# Reshaping a nanobody against a D1-like protein from Ornithodoros turicata

Our target was the D1-like protein of Ornithodoros turicata, possibly one domain of it: MFYGVEIFYWSAVLAIVEGQGDDASALKAHGVIPDVISDAPAQTLAVKYSSTAVIMGSKLDLETTSTTPTIELQATDGMFTLVMVDPDAPSRNAPKMKHWRHWLVVNVPANGDIGAGDTITEYNGPSPPAGSGPHRYVFLLYAQSSPVDVDAFKISSNRGQFNLDTITKLQGVSQLKAVNFFIAERSGAQALTGTVGKFHFLPILASLLLCISSSGEA

Our starting binder was this nanobody: EVQLLESGGGLVQPGGSLRLSCAASGRLSDFDLLAWFRQAPGKERELVSEIFFATFTYYADSVKGRFTISRDNSKNTLYLQMNSLKPEDTAVYYCNAKDLNSPPGEQYWGQGTLVTVSS

Predicted structure:
Amino acid sequence: MFYGVEIFYWSAVLAIVEGQGDDASALKAHGVIPDVISDAPAQTLAVKYSSTAVIMGSKLDLETTSTTPTIELQATDGMFTLVMVDPDAPSRNAPKMKHWRHWLVVNVPANGDIGAGDTITEYNGPSPPAGSGPHRYVFLLYAQSSPVDVDAFKISSNRGQFNLDTITKLQGVSQLKAVNFFIAERSGAQALTGTVGKFHFLPILASLLLCISSSGEA
Amino acid sequence: EVQLLESGGGLVQPGGSLRLSCAASGRLSDFDLLAWFRQAPGKERELVSEIFFATFTYYADSVKGRFTISRDNSKNTLYLQMNSLKPEDTAVYYCNAKDLNSPPGEQYWGQGTLVTVSS
């Protein structure tokens, strides 16, 4: 494929072209491209949970993310659609309920006041199943070319198996402008502290050391 | 508001079995994540097992292979089958239900049922 080879070299050139290279690299490294979006938008969405800013790909705890975050926009006019999804429900290895829709707000004004927008899906923070591993929680901000007609906008109240094409095909929504994401996980560690918290670490570490020693000697 | 009521606790000898039930006053199918927790005397409440959409399950290492969580939406009931019980399993067992579709992600607890494993 002649264009395929060009895209490969062009991707390397884009990595040299600052901001897009950094964002695309993080999105690709965590698989947000292609699992959620096909291309990196120009901007990282500024998202903040109380005093904690979301750093793309960082791990945040469930308590910190339990309540609605704020956003900051670098826009002077227009309206925006904000959506937060989990592509990893119930787990990344078997995401049968992807995408889980955690938040959806249309007609968000340029000043970033989410409360002035029209909430379609109320915010629910991450609640991944225990032992399901890390989940990606992806914020997407779309520009609107016109106000979304909330009375005409119909989607299931069921948050599971949400198709993001519902957003991109919505009349009045045009292009993806910004993305951000964090990782969260619910560990089974509470069971360990009440039962046997000490030996689970020791056996694992001992096994690793023995394997390394055996390899070195053999 | 949903009420959860556990039953099936009691006294059992080591190696015995019990089946806990959790009856819901609301529709159990409205809850995406259902769980059993337990609290032993002097210890913090700990997760025993949970089930997501009847297909994804988690078991604490201390009960894996001995306990089985299941849900029966037609009977509006969550179950915990406990086999090969040990004295360490002595605790008050609590049912927990989370509605991940409703904001802010509502969660409900039962009152608990006592399980005592003792000779």

The site consisted mostly of target loops, plus W100 on a strand. The binder's CDR2 laid aromatic rings against target P90, M97, W100 and P129 through S132, while its E50 formed a salt bridge with target R186. CDR3 hydrogen-bonded to target N124 and R159.

Every structure and binding outcome here came from computer prediction, and nothing was measured. Numbering is sequential along each chain, not by an antibody scheme. Each trial altered the best design so far, which I will call the parent sequence.

## Trial 1: L33F and F52Y

Binder L33 grazed target P129 and R186, while F52 rested against target P90, M97, W100 and P129. With L33F and F52Y, the design was predicted to bind worse. F33 had no stable partner, and Y52 hydrogen-bonded to the target's S127 backbone but packed only against P129. Lost nonpolar contact may have outweighed the new bond.

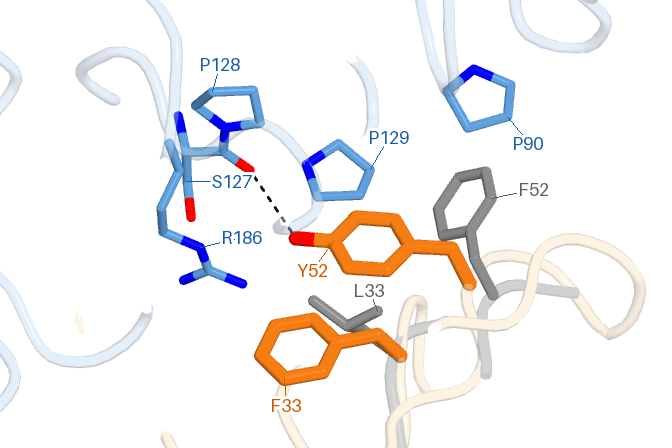
F52Y and L33F are shown with old side chains gray, new ones orange, and target residues including S127, P129 and R186 blue. Throughout, dashed lines are the polar contacts of just the one model drawn; the text goes by what most predictions agree on, which may be fewer bonds.

## Trial 2: N101S and P104L

In CDR3, N101 hydrogen-bonded to target R159, and P104 brushed target N124. The pair N101S and P104L was inferior by the score. The binder shifted but both positions kept their contacts, leaving the decline unexplained.

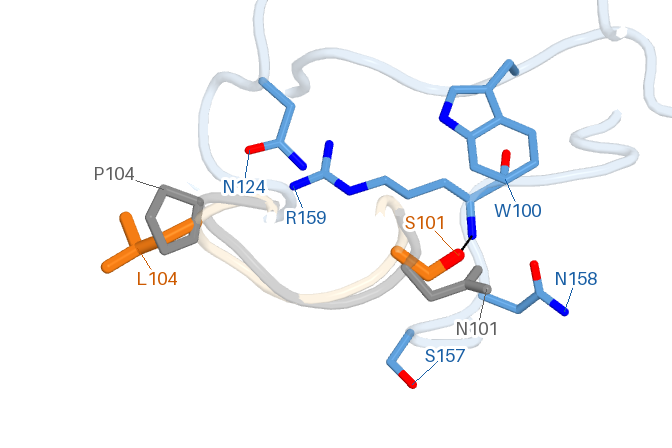
N101S and P104L appear with target N124, N158 and R159.

## Trial 3: Y58D and L100F

Binder Y58 lay against target A130, G131 and G188, and L100's backbone bonded to target N124. After Y58D and L100F, we had what was expected to be a far weaker binder. No reliable complex emerged, so lost aromatic packing at 58 and crowding at 100 remained only possible causes.

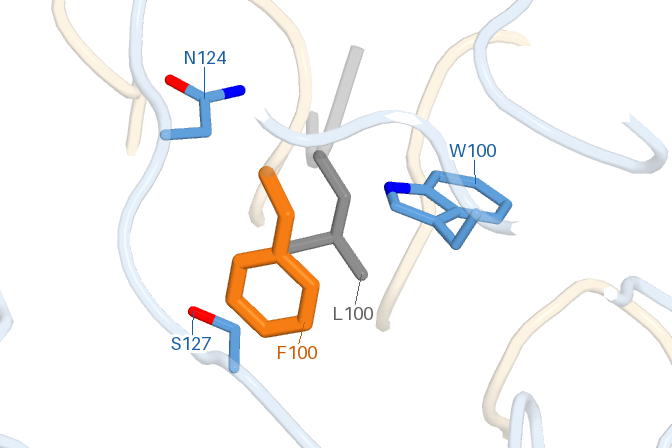
L100F is laid onto the parent's pose beside target W100, N124 and S127.

## Trial 4: F56Y

F56Y added a hydroxyl to a binder ring that touched target P90, P129 and S132. This variant was predicted to bind better and became the parent sequence. Y56 preserved that packing and hydrogen-bonded to the backbone of target A130, G131 and S132. Tyrosine probably suited this loop because its ring could cover the prolines while its hydroxyl met exposed peptide groups.

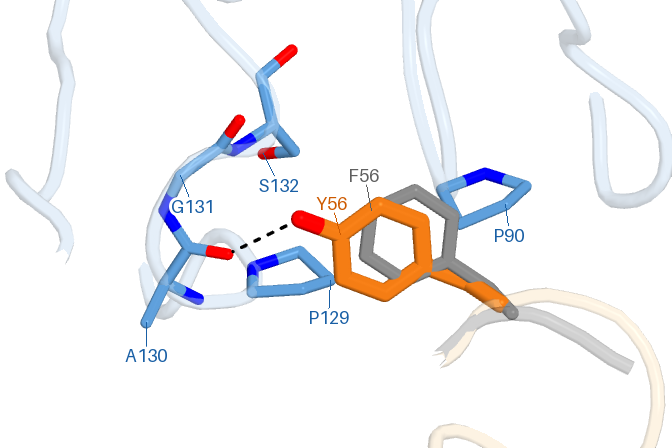
F56Y is shown against target P90 and P129 through S132.

## Trial 5: Y56V and P103Q

Y56V removed that loop-binding tyrosine, and P103Q replaced a proline resting on target E122. Predicted binding was about unchanged, and the parent sequence stayed. V56 had no lasting contact, but Q103 reached target T121, E122 and R159, and the shifted binder met target A191 and L192. These gains may have offset the tyrosine's loss.

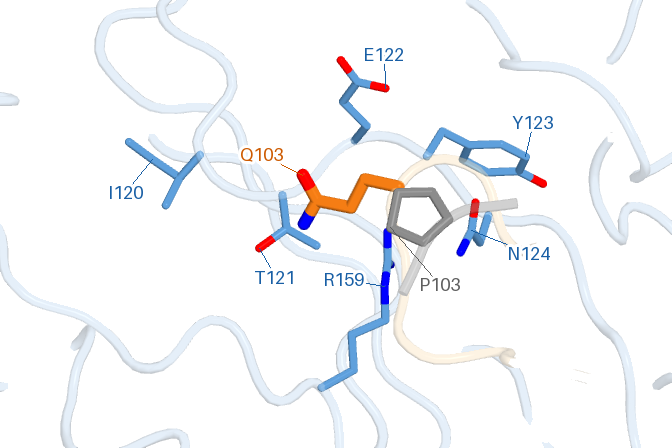
P103Q appears with target T121, E122 and R159.

## Trial 6: L33F

Now L33F came alone, replacing a leucine that skimmed target R186. It was far inferior by the score, and the binder could not be placed reliably. With so little direct contact at stake, I suspect the ring disturbed neighboring binder residues.

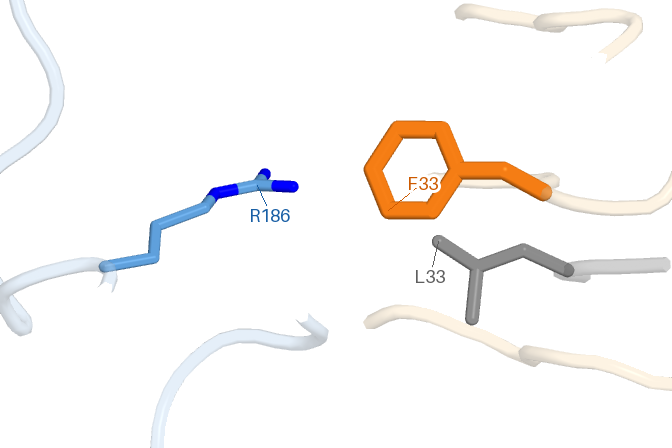
L33F is shown near target R186.

## Trial 7: N101W and S102G

Binder N101 held target R159, while S102 lightly touched target N124. With N101W and S102G, the nanobody was predicted to bind far worse. Its placement was uncertain; tryptophan's bulk or glycine's flexibility could have disrupted CDR3.

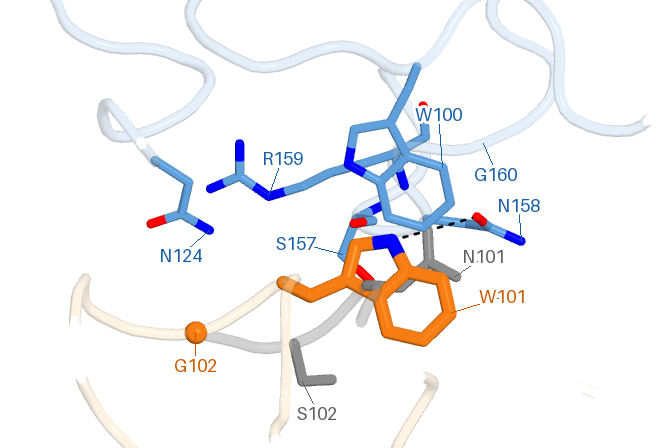
N101W and S102G appear with target W100, N124 and R159.

## Trial 8: L100E and Y108T

Binder L100 packed against target W100 and S127 and bonded to N124, whereas binder Y108 had no regular partner. L100E with Y108T was expected to be a much weaker binder. There was no trustworthy pose. A charge beside the target's tryptophan may have been costly, although Y108 might also have supported the loop.

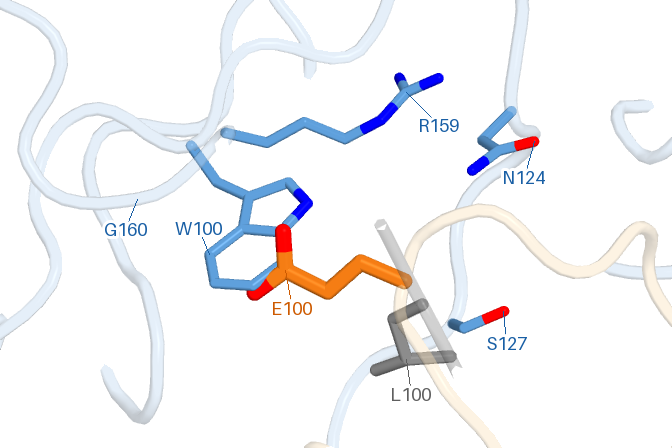
L100E is laid onto the parent's pose near target W100, N124 and S127.

## Trial 9: D32N

D32N neutralized a CDR1 aspartate lying against target W100. The result was superior by the score and was carried forward. N32 only grazed that tryptophan, while binder N101 gained packing and a hydrogen bond with target N158. Removing a charge beside the aromatic ring plausibly helped.

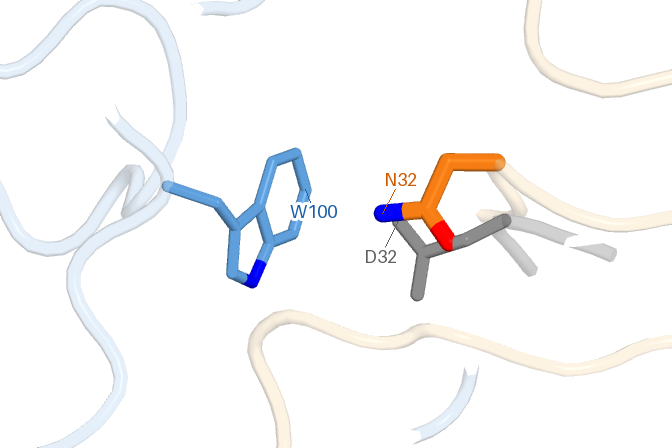
D32N is shown beside target W100.

## Trial 10: N101Q

N101Q lengthened the binder residue that bonded to target N158 and R159. The two designs were roughly level by the score, so asparagine stayed. Q101 kept those bonds and touched target W100, which binder L100 released, perhaps an even exchange.

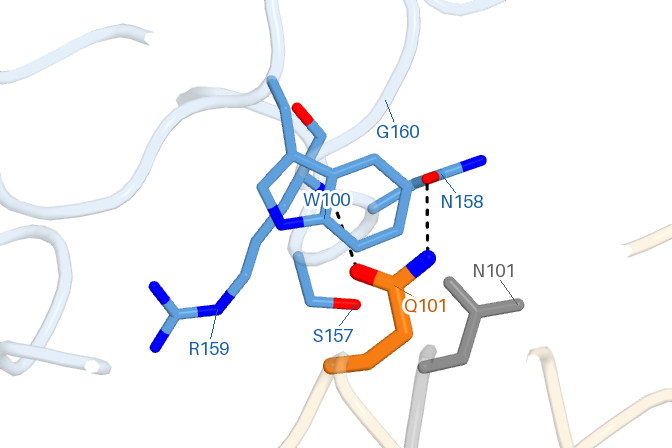
N101Q appears with target W100, N158 and R159.

## Trial 11: Y58S and L100F

Binder Y58 covered target A130, G131 and G188, bonding to the G188 backbone, and binder L100 leaned on target W100. Together, Y58S and L100F were predicted to bind much worse, with no dependable pose. As in trial 3, losing one ring could not be separated from adding the other.

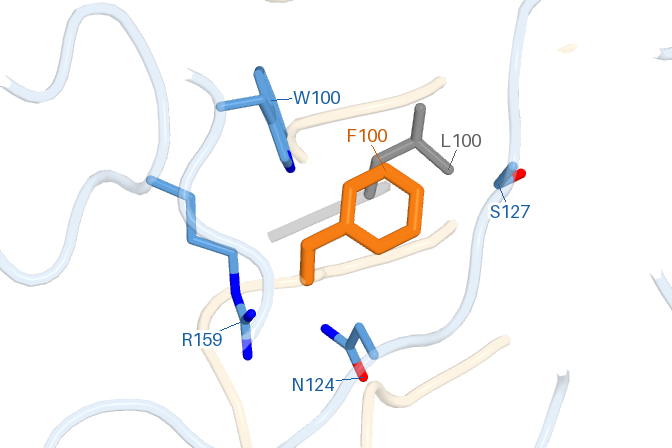
L100F is shown with target W100, N124 and S127.

## Trial 12: L33F and P104S

Binder L33 and P104 made only glancing contact with target R186 and N124, respectively. By the score, L33F with P104S was far inferior. Those light contacts survived, but binder F52 lost target W100, and Y56 lost its bond to target A130. This fitted the idea that a ring at 33 displaced CDR2.

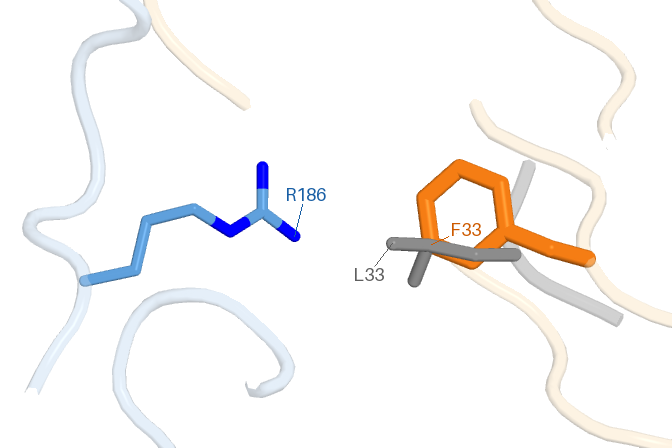
L33F appears alongside target R186.

## Trial 13: L33I and Y56T

Binder L33 bordered target R186, and Y56 gripped the target loop from P129 to S132. L33I with Y56T was expected to be a far weaker binder. No convincing complex formed. Threonine was probably too short to replace tyrosine, but since valine had been tolerated alongside P103Q, isoleucine's branching near the backbone may also have mattered.

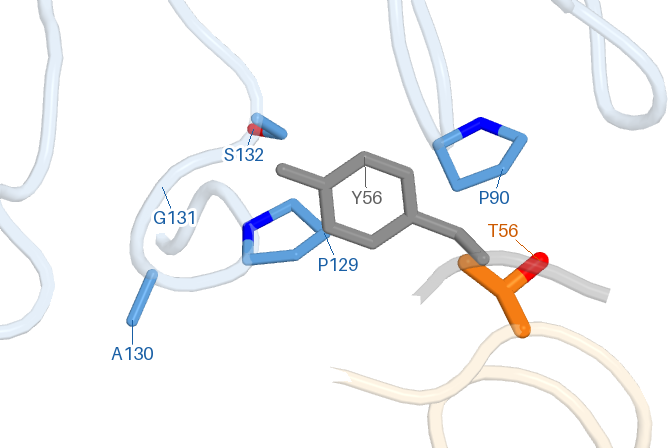
Y56T is shown with target P90 and P129 through S132.

## Trial 14: T55V and P104G

Binder T55 rested on target K96, while P104 brushed target N124. The design carrying T55V and P104G was predicted to bind better and became the parent sequence. V55 touched target P90 as well as K96, and G104's backbone hydrogen-bonded to target N124. Either valine's nonpolar surface or glycine's freer backbone could have contributed.

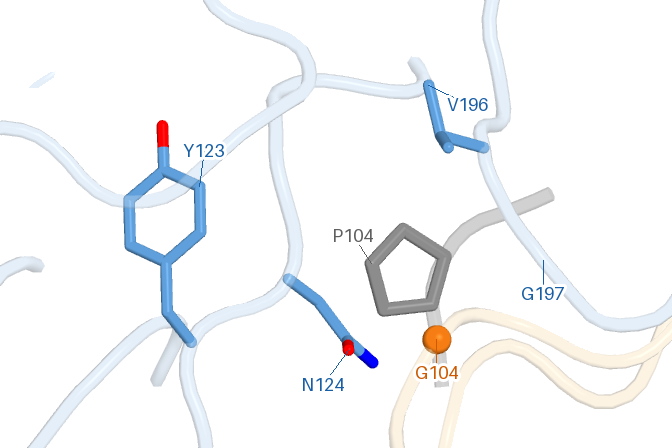
P104G appears with target Y123, N124, V196 and G197.

## Trial 15: S102K

Binder S102 bonded through its backbone to target N124. S102K left predicted binding essentially the same and was not kept. Lysine made the same bond, suggesting that the side chain mattered little.

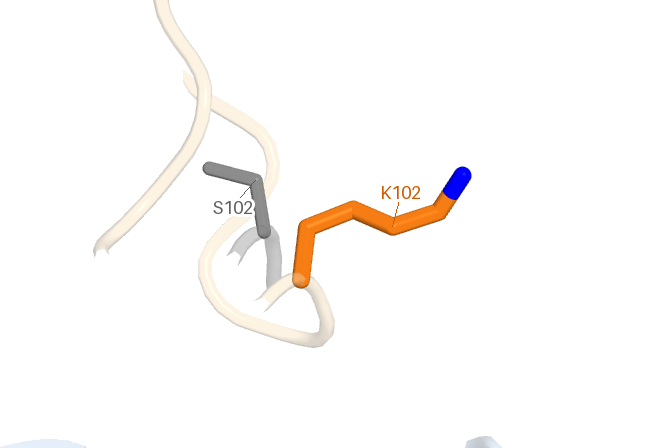
S102K is shown with no target residue close enough to draw.

## Trial 16: L100S and S102R

Both binder residues bonded through their backbones to target N124, and L100 also contacted target W100. L100S with S102R proved far inferior by the score. The backbone bonds persisted, but S100 no longer reached the tryptophan, and binder N101 lost its bond to target N158. Given the tolerance for lysine at 102, losing leucine seemed the likelier cause.

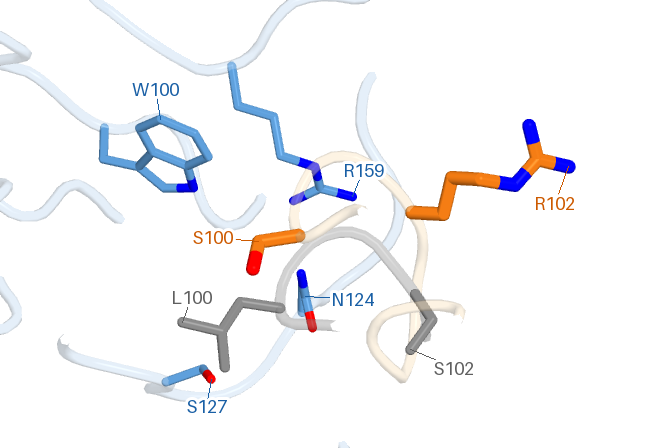
L100S and S102R appear with target W100, N124 and R159.

## Trial 17: L33S

L33S put a small polar residue where leucine had grazed target R186. The variant was predicted to bind much worse. S33 had no persistent contact, binder F52 lost target M97 and W100, and E50 lost its bond to target A130. Leucine had probably been bracing those CDR2 residues.

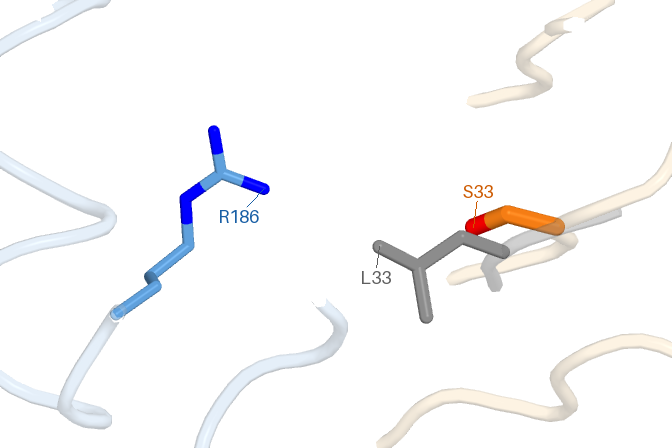
L33S is shown near target R186.

## Trial 18: L33M and L34M

Binder L33 again just reached target R186, while L34 made no consistent target contact. With L33M and L34M, the design was expected to be a stronger binder, and both were kept. M33 packed against target P129, while M34 stayed off the interface. Flexible methionine may have fitted where phenylalanine could not, though neither replacement was tested alone.

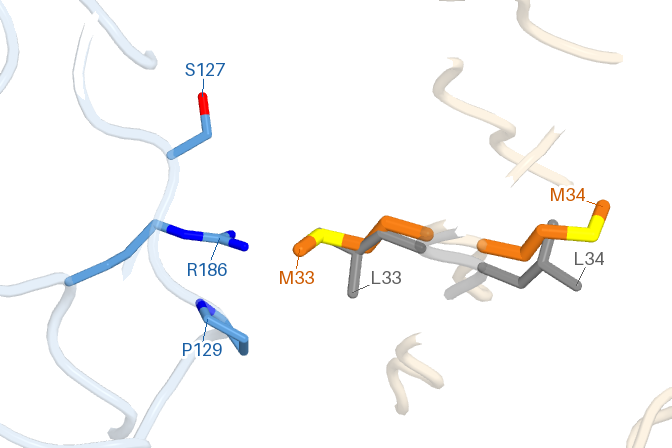
L33M and L34M appear with target S127, P129 and R186.

## What this target wanted

The best design carried D32N, L33M, L34M, T55V, F56Y and P104G, and was predicted to bind far better than the start, with a confidently modelled interface: EVQLLESGGGLVQPGGSLRLSCAASGRLSDFNMMAWFRQAPGKERELVSEIFFAVYTYYADSVKGRFTISRDNSKNTLYLQMNSLKPEDTAVYYCNAKDLNSPGGEQYWGQGTLVTVSS

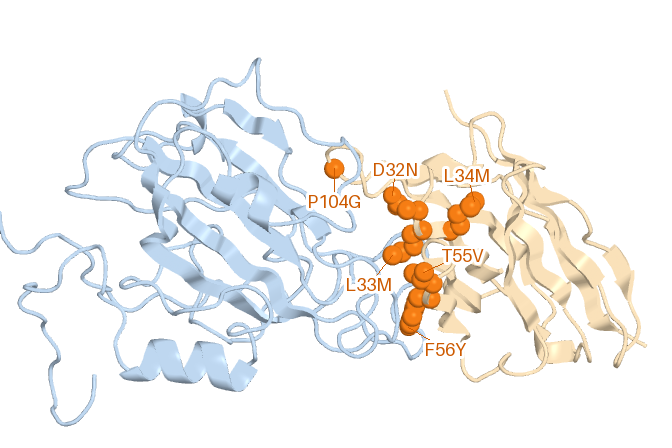
The final complex shows the target in pale blue and the binder in pale orange, with changed side chains as orange spheres.

So what should we take away? The predictions favored an aromatic CDR2: phenylalanines at 52 and 53 over target M97 and W100, and tyrosines at 56 and 58 along the loop around target A130. Beside them, acidic E50 paired with target R186, and nonpolar V55 met target P90. In CDR1, they favored a neutral residue at 32 and leucine or methionine at 33.

In CDR3, they favored leucine at 100 against target W100, an amide at 101 for target N158 and R159, and a backbone able to bond to target N124, as with glycine at 104. They disfavored phenylalanine or serine at 33, however slight that position's contact looked. Replacing F52, Y58 or L100, or putting tryptophan at 101, also went with weaker predicted binding, although that evidence came only from paired replacements.